User: What chemical problem does this site pose for an antibody?

Model: The target, from the puromycin-sensitive aminopeptidase of Anisakis simplex, presents strands where greasy side chains lie among charged ones. A binder must cover the former without burying the latter unpaired. Every effect on binding described here comes from computation on modelled structures, not from experiment.

User: Here are the sequences.

Target: MKDVKTLMSSWTKQMGFPLVSVQQTVDGNKRVLKLTQKRFIADGTADENNSVWQVPITASTSADPSVIKHRMLMKEREQEFVIEGVKPDEWLKVMM

Starting Fv: VH: EVQLVESGGGLVQPGGSLRLSCAASGFTIRISFIHWVRQAPGKGLEWVAYIFPFLGKTSYADSVKGRFTISADTSKNTAYLQMNSLRAEDTAVYYCAREGFTTNPRGGMDYWGQGTLVTVSS VL: DIQMTQSPSSLSASVGDRVTITCRASQSVGSGLAWYQQKPGKAPKLLIYSASTLQSGVPSRFSGSGSGTDFTLTISSLQPEDFATYYCQQNYYTPDTFGQGTKVEIK

Predicted structure:
């Protein structure tokens, strides 16, 4: 992250925390991650502030499970990351 | 302003121990990758270890595994490198460096301290 | 471990010259490659990450290119403040490994 102040502000100035959904598509040796975030509200009510956080996204693969190979920042309500070098038969573990 | 300040370097005999500190300001180490990188006099850069405190994840170079331990105290915003069983080849300037998150899979080490000298000599 | 080999080990150049430094990885590292500048007695400074992405605040005369095993740092018009040692670093595999450095000296 180039601007740590902006990351911190999104977490300290907004109530609640993000619920991040991940959709993964395999495209050859690439993985397309489609991420969406919304404010977690236990009773299911709408988020009246349309909250958006800056969320650190880390990932490891089965090729080297002990290594956090991918260290990306989600800045938008919906965002797509393309991860290269992950074979179709390898798992990808995404951590947030 | 982002700043990293190393301390704890000095002269130590082979087999001895030393603990380095990396005091951070202007950002939180909790959600950062903090690296130690060393440089022997007149030589190039060698990666030593990292810690990612949020997940409690650490990693070490083979040359230091079993001898060095990286840790963090997020309440003090400080990372540490405990160095045991020191050898002459551990003599170097030790830098701590931050790796932040970017929109790319990996960034680089975008902020570095000024380093602390460790000399292992009898 | 991935070995990173820089070429040349040193070079002499004049202000205004186009300078090119290469870095070769012993096996593919994708785009997991960063470039650093280091002046004597100072910590390294990040110039380029992800092979070609310019770090904030770094002059646009610096550029990076390449992927896989062959990478290039280019300084399009060398300035007096650019005389330094340059290091590449792969961070695709653990351990992270650095090239041996390229010293750029004033001619």
């Amino acid at each position: 992250m180039k601007d740590v102040k902006t990351l911190m502000s999104s977490w300290t100035k907004q109530m609640g925390f993000p619920l991040v959904s991940v959709q993964q598509t395999v495209d050859g040796n690439k993985r397309v991650l489609k991420l969406t975030q919304k404010r977690f509200i236990a009773d299911g009510t709408a988020d009246e502030n349309n909250s958006v956080w800056q969320v650190p996204i880390t990932a490891s693969t089965s090729a080297d499970p002990s290594v956090i190979k991918h260290r990306m920042l989600m800045k938008e309500r919906e965002q797509e990351f393309v991860i290269e070098g992950v074979k179709p038969d390898e798992w990808l573990k995404v951590m947030m | 302003e982002v700043q990293l300040v190393e301390s704890g370097g000095g002269l130590v005999q082979p087999g001895g121990s030393l603990r380095l500190s990396c005091a951070a300001s202007g950002f939180t180490i909790r959600i950062s990758f903090i690296h130690w990188v060393r440089q022997a006099p007149g030589k190039g850069l060698e990666w030593v270890a990292y810690i990612f405190p949020f997940l409690g994840k650490t990693s070490y170079a083979d040359s230091v595994k079993g001898r060095f331990t990286i840790s963090a105290d997020t309440s003090k915003n400080t990372a540490y490198l405990q160095m045991n069983s020191l050898r002459a080849e551990d003599t170097a300037v030790y830098y701590c460096a931050r790796e932040g998150f970017t929109t790319n899979p990996r960034g680089g080490m975008d902020y570095w301290g000024q380093g602390t000298l460790v000399t292992v000599s009898s | 471990d991935i070995q990173m080999t820089q070429s040349p080990s040193s070079l002499s150049a004049s202000v205004g010259d186009r300078v090119t430094i290469t870095c070769r990885a012993s096996q593919s590292v994708g785009s997991g490659l960063a470039w650093y500048q280091q002046k004597p007695g100072k910590a390294p400074k990040l110039l380029i990450y992800s092979a070609s992405t310019l770090q904030s605040g770094v002059p646009s005369r610096f550029s990076g290119s390449g992927s896989g095993t062959d990478f290039t740092l280019t300084i399009s018009s060398l300035q007096p403040e650019d005389f330094a040692t340059y290091y590449c670093q792969q961070n695709y595999y653990t351990p992270d490994t650095f090239g041996q450095g390229t010293k750029v000296e004033i001619k």

Where does the antibody sit?

Model: I number each chain sequentially and label antibody residues VH or VL; unlabelled residues are the target's. CDR-H3 runs along the strand carrying Arg71 and Leu73, CDR-H2 covers Ile68, and CDR-L3 meets Lys69.

User: What comes of aspartate in place of VH Gly100, isoleucine in place of VH Pro105 and lysine in place of VL Tyr92?

Model: This mutant ranks lower than the starting design and cannot be placed reliably. VH Gly100 originally grazes Met1, VH Pro105 pairs backbones with Arg71, and VL Tyr92 rests on Lys69. Altered loop shape or repulsion between lysines could be responsible.

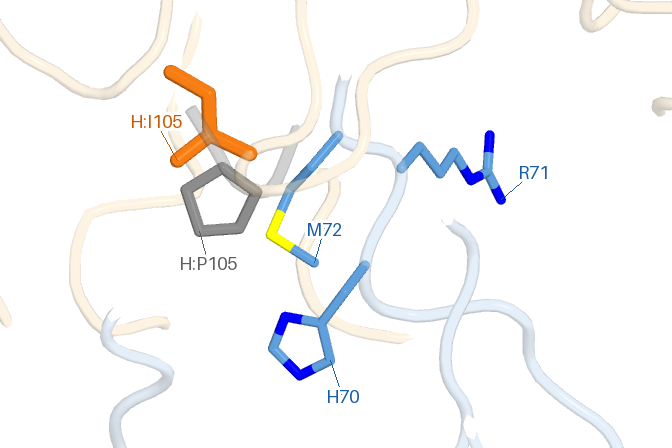
Isoleucine (orange) in place of VH Pro105 (gray), overlaid on the earlier pose, with target His70, Arg71 and Met72 in blue. These views use one predicted model apiece and draw its polar contacts as dashes; some don't hold up in repeat predictions, and the text doesn't count them.

User: And leucine in place of VH Phe33, with arginine in place of VL Tyr92?

Model: Predicted binding is weaker, again with an uncertain pose. The edits remove rings that lie against Ile68, Arg71 and Lys69, and arginine may clash with the local positive charge. The starting design remains the current lead.

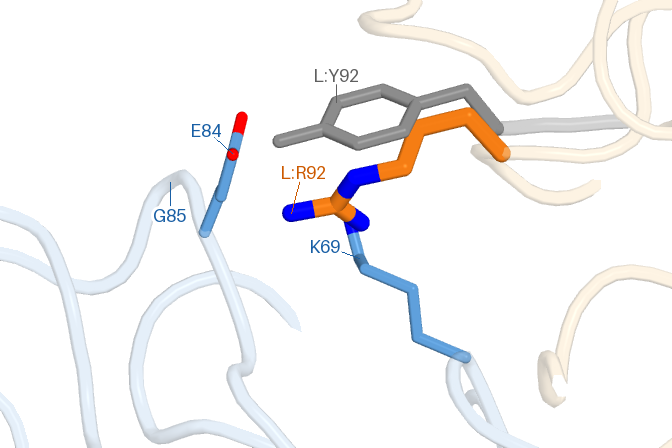
Arginine in place of VL Tyr92, overlaid on the earlier pose, with Lys69, Glu84 and Gly85.

User: What about tyrosine in place of VL Gly30?

Model: It ranks far higher and becomes the current lead. Glycine makes no lasting contact, whereas the ring lies against Glu84 and Gly85. VL Tyr92 also gains a hydrogen bond to the Glu84 backbone, and VH Pro105 reaches Met72 and Ile83. Covering this edge plausibly steadies the neighboring loops.

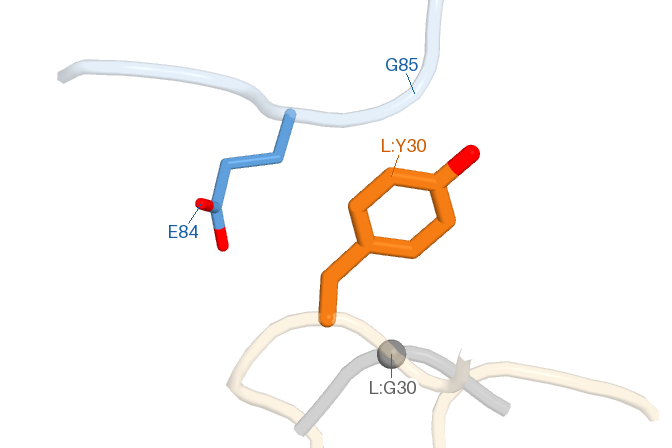
Tyrosine in place of VL Gly30, with Glu84 and Gly85.

User: Suppose we put tryptophan in place of VH Phe101, histidine in place of VH Arg106 and aspartate in place of VL Tyr93.

Model: That is predicted to boost binding, so all three carry forward. Tryptophan keeps the contacts with Pro56, Thr58 and Arg71 through Leu73, trading Met1 for Leu7. Histidine removes a positive charge beside Arg71, and aspartate turns a glancing contact with Lys69 into a salt bridge, though VL Tyr92 loses its hydrogen bond there. Better charge matching may help, but the contributions cannot be separated.

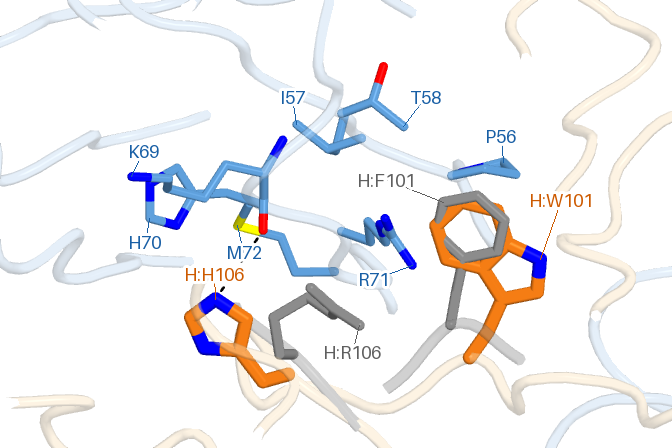
Tryptophan in place of VH Phe101 and histidine in place of VH Arg106, with Pro56, Thr58, Lys69 and Arg71.

User: How does phenylalanine in place of VH Lys57 fare?

Model: It ranks about level with the current lead and is not kept. Lysine lies against Ile68, and the ring extends this to Ser66, Val67 and Met95. Broader contact alone brings no predicted gain.

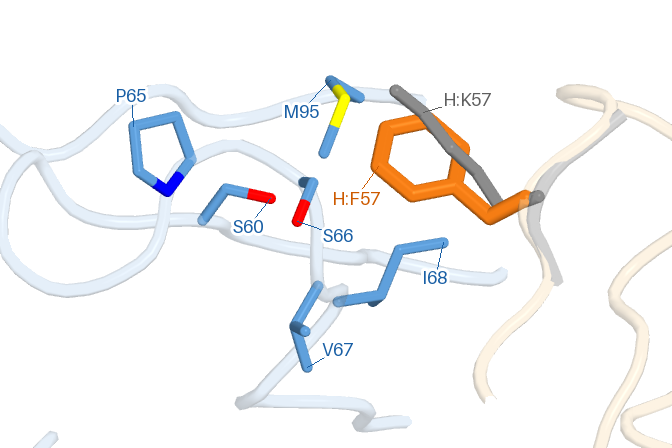
Phenylalanine in place of VH Lys57, with Ser66, Val67, Ile68 and Met95.

User: And that same edit together with tyrosine in place of VH Phe52?

Model: This mutant is expected to be a stronger binder and becomes the current lead. Tyrosine covers Thr58 and Ile68 as before, VH Phe57 spreads as it did alone, and VL Tyr49 picks up Met1. The comparison points to the added hydroxyl, at least alongside VH Phe57, although its contacts do not show why.

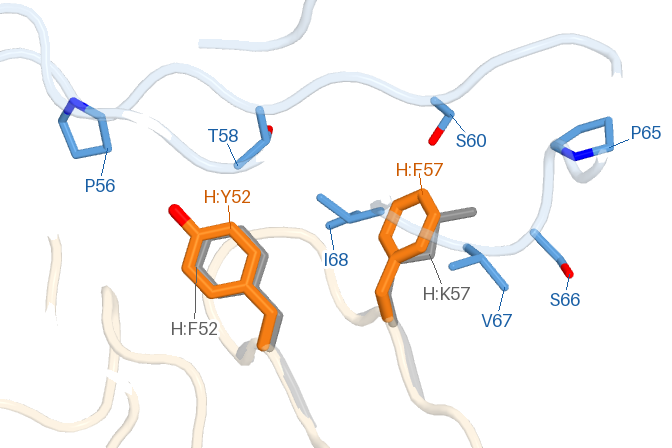
Phenylalanine in place of VH Lys57 and tyrosine in place of VH Phe52, with Thr58, Ser66, Val67 and Ile68.

User: What happens with arginine in place of VH Ile31, threonine in place of VH Tyr50 and lysine in place of VH Leu55?

Model: Predicted binding is stronger, and this is now the current lead. Arginine gives up Leu7 and Met8, only skimming Pro56 and Met96, while threonine abandons Arg71 and a hydrogen bond to the Ile68 backbone. Lysine keeps Met95 and adds Ile68, presumably using its hydrocarbon stem. Other contacts fade, but VH Pro105 settles against Met72 and Ile83, and VH His106 against Lys69, so CDR-H3 may sit better.

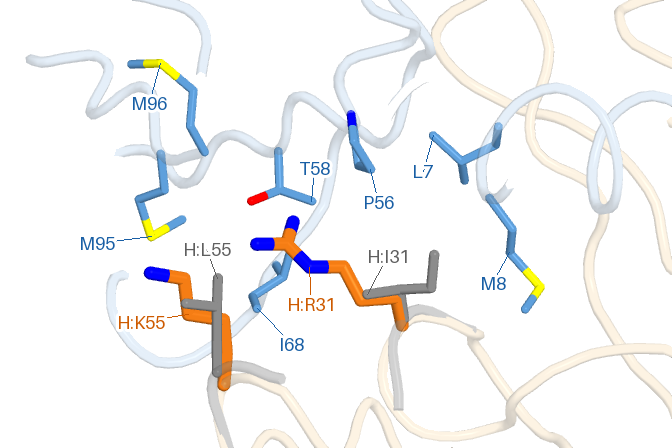
Lysine in place of VH Leu55 and arginine in place of VH Ile31, with Leu7, Met8, Ile68 and Met95.

User: How about serine in place of VH Phe33 and tyrosine in place of VH Phe57?

Model: By the model it is much less likely to bind, and no dependable pose emerges. VH Phe33 spans Thr58, Ile68 and Arg71, which serine is probably too small to cover. The new hydroxyl near Ser66, Val67 and Ile68 could also contribute.

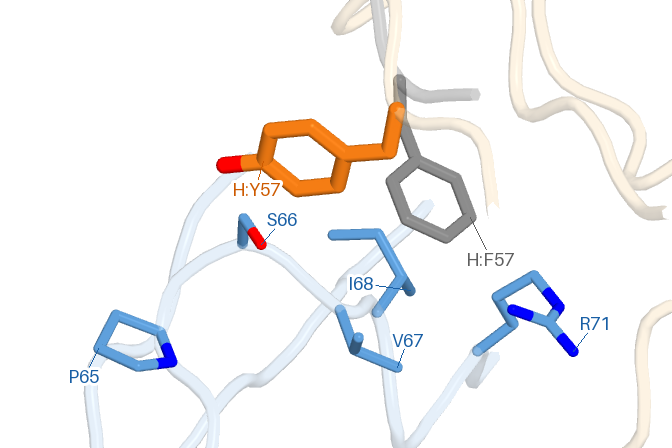
Tyrosine in place of VH Phe57, with Ser66, Val67 and Ile68.

User: Take leucine in place of VH Phe57, glutamate in place of VH Pro105 and leucine in place of VL Tyr92.

Model: The mutant ranks far lower, and the antibody shifts. VH Leu57 trades Val67 for Met95. Glutamate bonds to the Leu73 backbone and Gln79, giving up proline's hold on Arg71, Met72 and Ile83. VL Leu92 meets His70 instead of Lys69 and has no hydroxyl for the Glu84 and Gly85 backbone. The new contacts apparently cannot repay these losses.

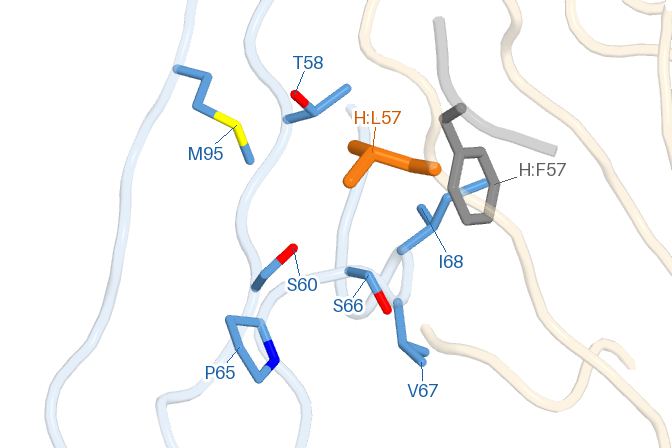
Leucine in place of VH Phe57, with Ser66, Val67, Ile68 and Met95.

User: What of aspartate in place of VH Phe57, with arginine in place of VL Tyr30?

Model: Predicted binding is much weaker, with the pose left in doubt. One lost ring covers Ser66 through Ile68, the other Glu84 and Gly85. Arginine could in principle pair with Glu84, but nothing here shows that it does.

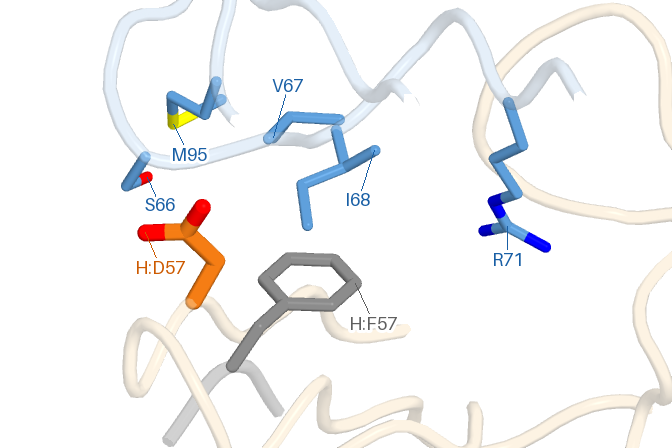
Aspartate in place of VH Phe57, with Ser66, Val67 and Ile68.

User: And aspartate in place of VH Phe57, with glutamine in place of VL Tyr92?

Model: This is predicted to diminish binding sharply. Aspartate retains only Ile68, and glutamine just brushes Lys69, Glu84 and Gly85, without tyrosine's hydrogen bonds. VH Pro105 also loses its backbone bond to Arg71, suggesting that the loosening spreads.

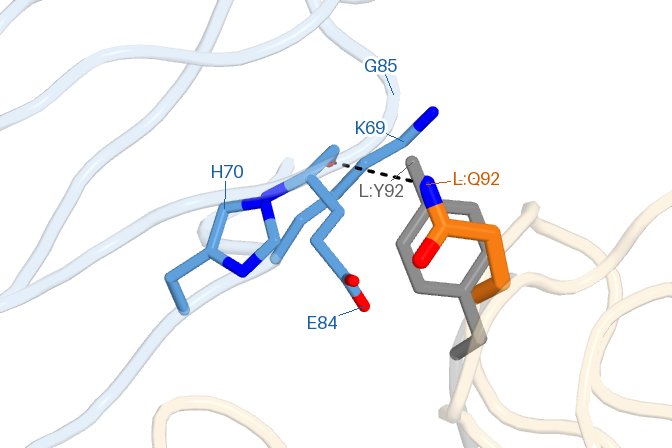
Glutamine in place of VL Tyr92, with Lys69, Glu84 and Gly85.

User: Does aspartate in place of VH Phe54 matter?

Model: Predicted binding is essentially unchanged, so the current lead stays. The ring only grazes Met96, and aspartate makes no persistent contact, though VH Lys55 gains a hydrogen bond to the Met96 backbone. This position looks peripheral.

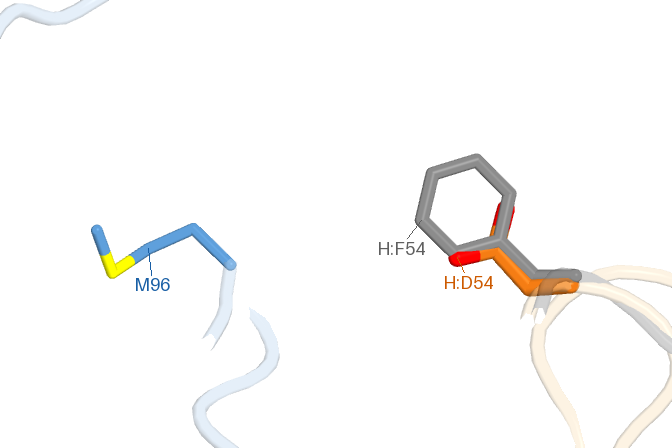
Aspartate in place of VH Phe54, with Met96.

User: What about glutamine in place of VH Phe27, tryptophan in place of VH Tyr52 and aspartate in place of VH Glu99?

Model: It ranks far lower, and its placement is uncertain. The original residues touch Val4, Ile68 and Arg71, respectively. Aspartate may be too short for glutamate's salt bridge to Arg71, tryptophan too bulky, or glutamine too polar.

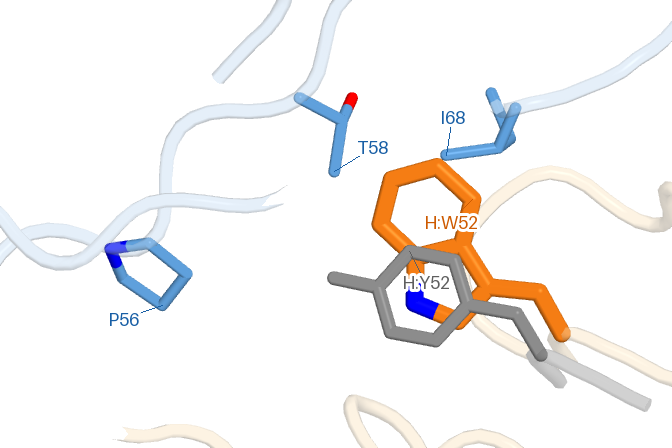
Tryptophan in place of VH Tyr52, with Pro56, Thr58 and Ile68.

User: And leucine in place of VH Arg98 alone?

Model: A much weaker binder is expected. Contact with Val4 disappears and the pose moves, pulling VH Tyr52 and VH Lys55 off Ile68. Losing Val4 seems too little to explain this; arginine at the base of CDR-H3 often supports the loop's shape, and may do so here.

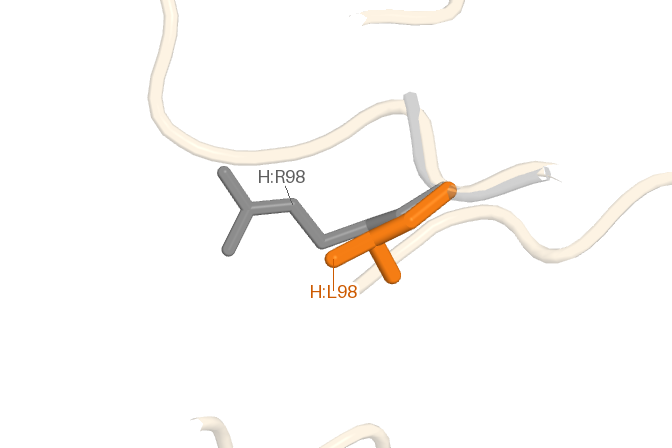
Leucine in place of VH Arg98, with the earlier binder overlaid on the new pose and no target residue close enough to draw.

User: How do methionine in place of VH Thr102 and tryptophan in place of VH Thr103 do?

Model: They are predicted to diminish binding greatly. The backbone bond to Leu73 and the contact with Lys75 both survive, while VH Pro105 loses Ile83. That hardly accounts for the drop, though the beta-branched threonines may favor the loop's bound shape.

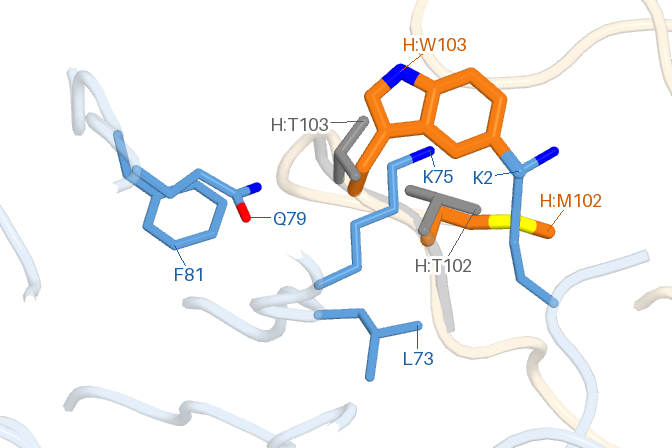
Tryptophan in place of VH Thr103 and methionine in place of VH Thr102, with Leu73 and Lys75.

User: What follows from asparagine in place of VH Trp101 and tyrosine in place of VH Asn104?

Model: Binding is far less likely, by the model. Asparagine keeps Leu73 but leaves Pro56, Thr58, Arg71 and Met72, and tyrosine, like the residue it replaces, hardly engages the target. VH Pro105 loses Ile83 and its Arg71 bond. Removing the large ring is the likelier cause, though it is not isolated.

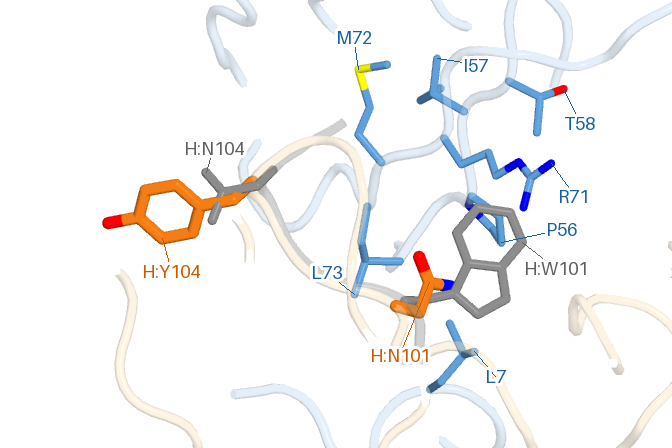
Asparagine in place of VH Trp101 and tyrosine in place of VH Asn104, with Pro56, Thr58, Arg71 and Leu73.

User: And tyrosine in place of VL Asp93?

Model: The rank barely moves, and the current lead stands. The Lys69 salt bridge goes, while VL Ser31 gains a hydrogen bond to Glu84 and VL Tyr92 reaches His70. The bridge seems either dispensable or compensated.

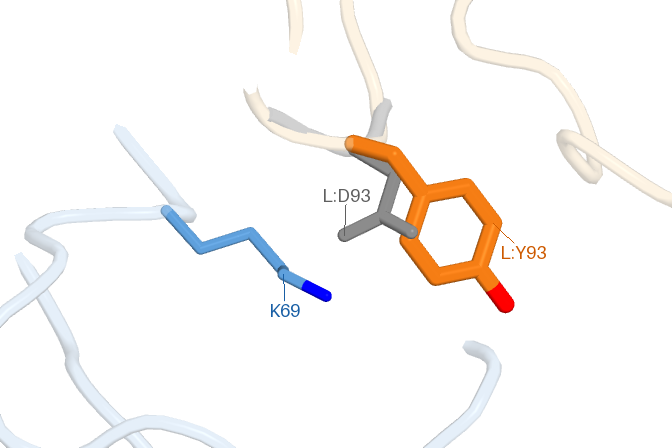
Tyrosine in place of VL Asp93, with Lys69.

User: Which design is best overall?

Model: The current lead, which ranks far above the start and has a confidently modelled interface. It carries VH Arg31, Thr50, Tyr52, Lys55, Phe57, Trp101 and His106, plus VL Tyr30 and Asp93.

Final Fv: VH: EVQLVESGGGLVQPGGSLRLSCAASGFTIRRSFIHWVRQAPGKGLEWVATIYPFKGFTSYADSVKGRFTISADTSKNTAYLQMNSLRAEDTAVYYCAREGWTTNPHGGMDYWGQGTLVTVSS VL: DIQMTQSPSSLSASVGDRVTITCRASQSVYSGLAWYQQKPGKAPKLLIYSASTLQSGVPSRFSGSGSGTDFTLTISSLQPEDFATYYCQQNYDTPDTFGQGTKVEIK

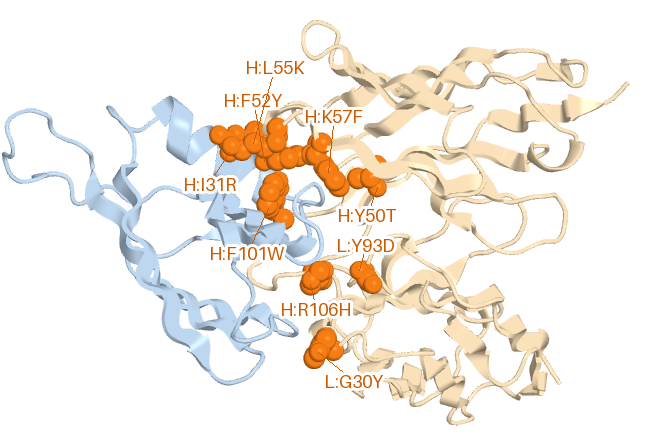
The final complex, with the target pale blue, the binder pale orange and side chains that differ from the start as orange spheres.

User: So what does this target want from a binder?

Model: The predictions favor aromatic cover around a CDR-H3 that pairs backbones with Arg71 and Leu73. That means a large ring at VH 101 over Pro56 and Leu73, with VH Phe33, Tyr52 and Phe57 around Ile68. VL Tyr30 against Glu84 and Gly85 is the clearest single gain, and VL Tyr92 supplies hydrogen bonds to the same stretch. The predictions also favor keeping VH Arg98, VH Glu99 opposite Arg71, and the compact VH Thr102, Thr103 and Pro105, while VH 54 and VL 93 tolerate the edits tried.

They disfavor swapping the interface rings for small or charged residues, enlarging the CDR-H3 tip, and adding positive charge beside Lys69 and Arg71. Those warnings rest on combined edits, so each individual assignment remains an inference.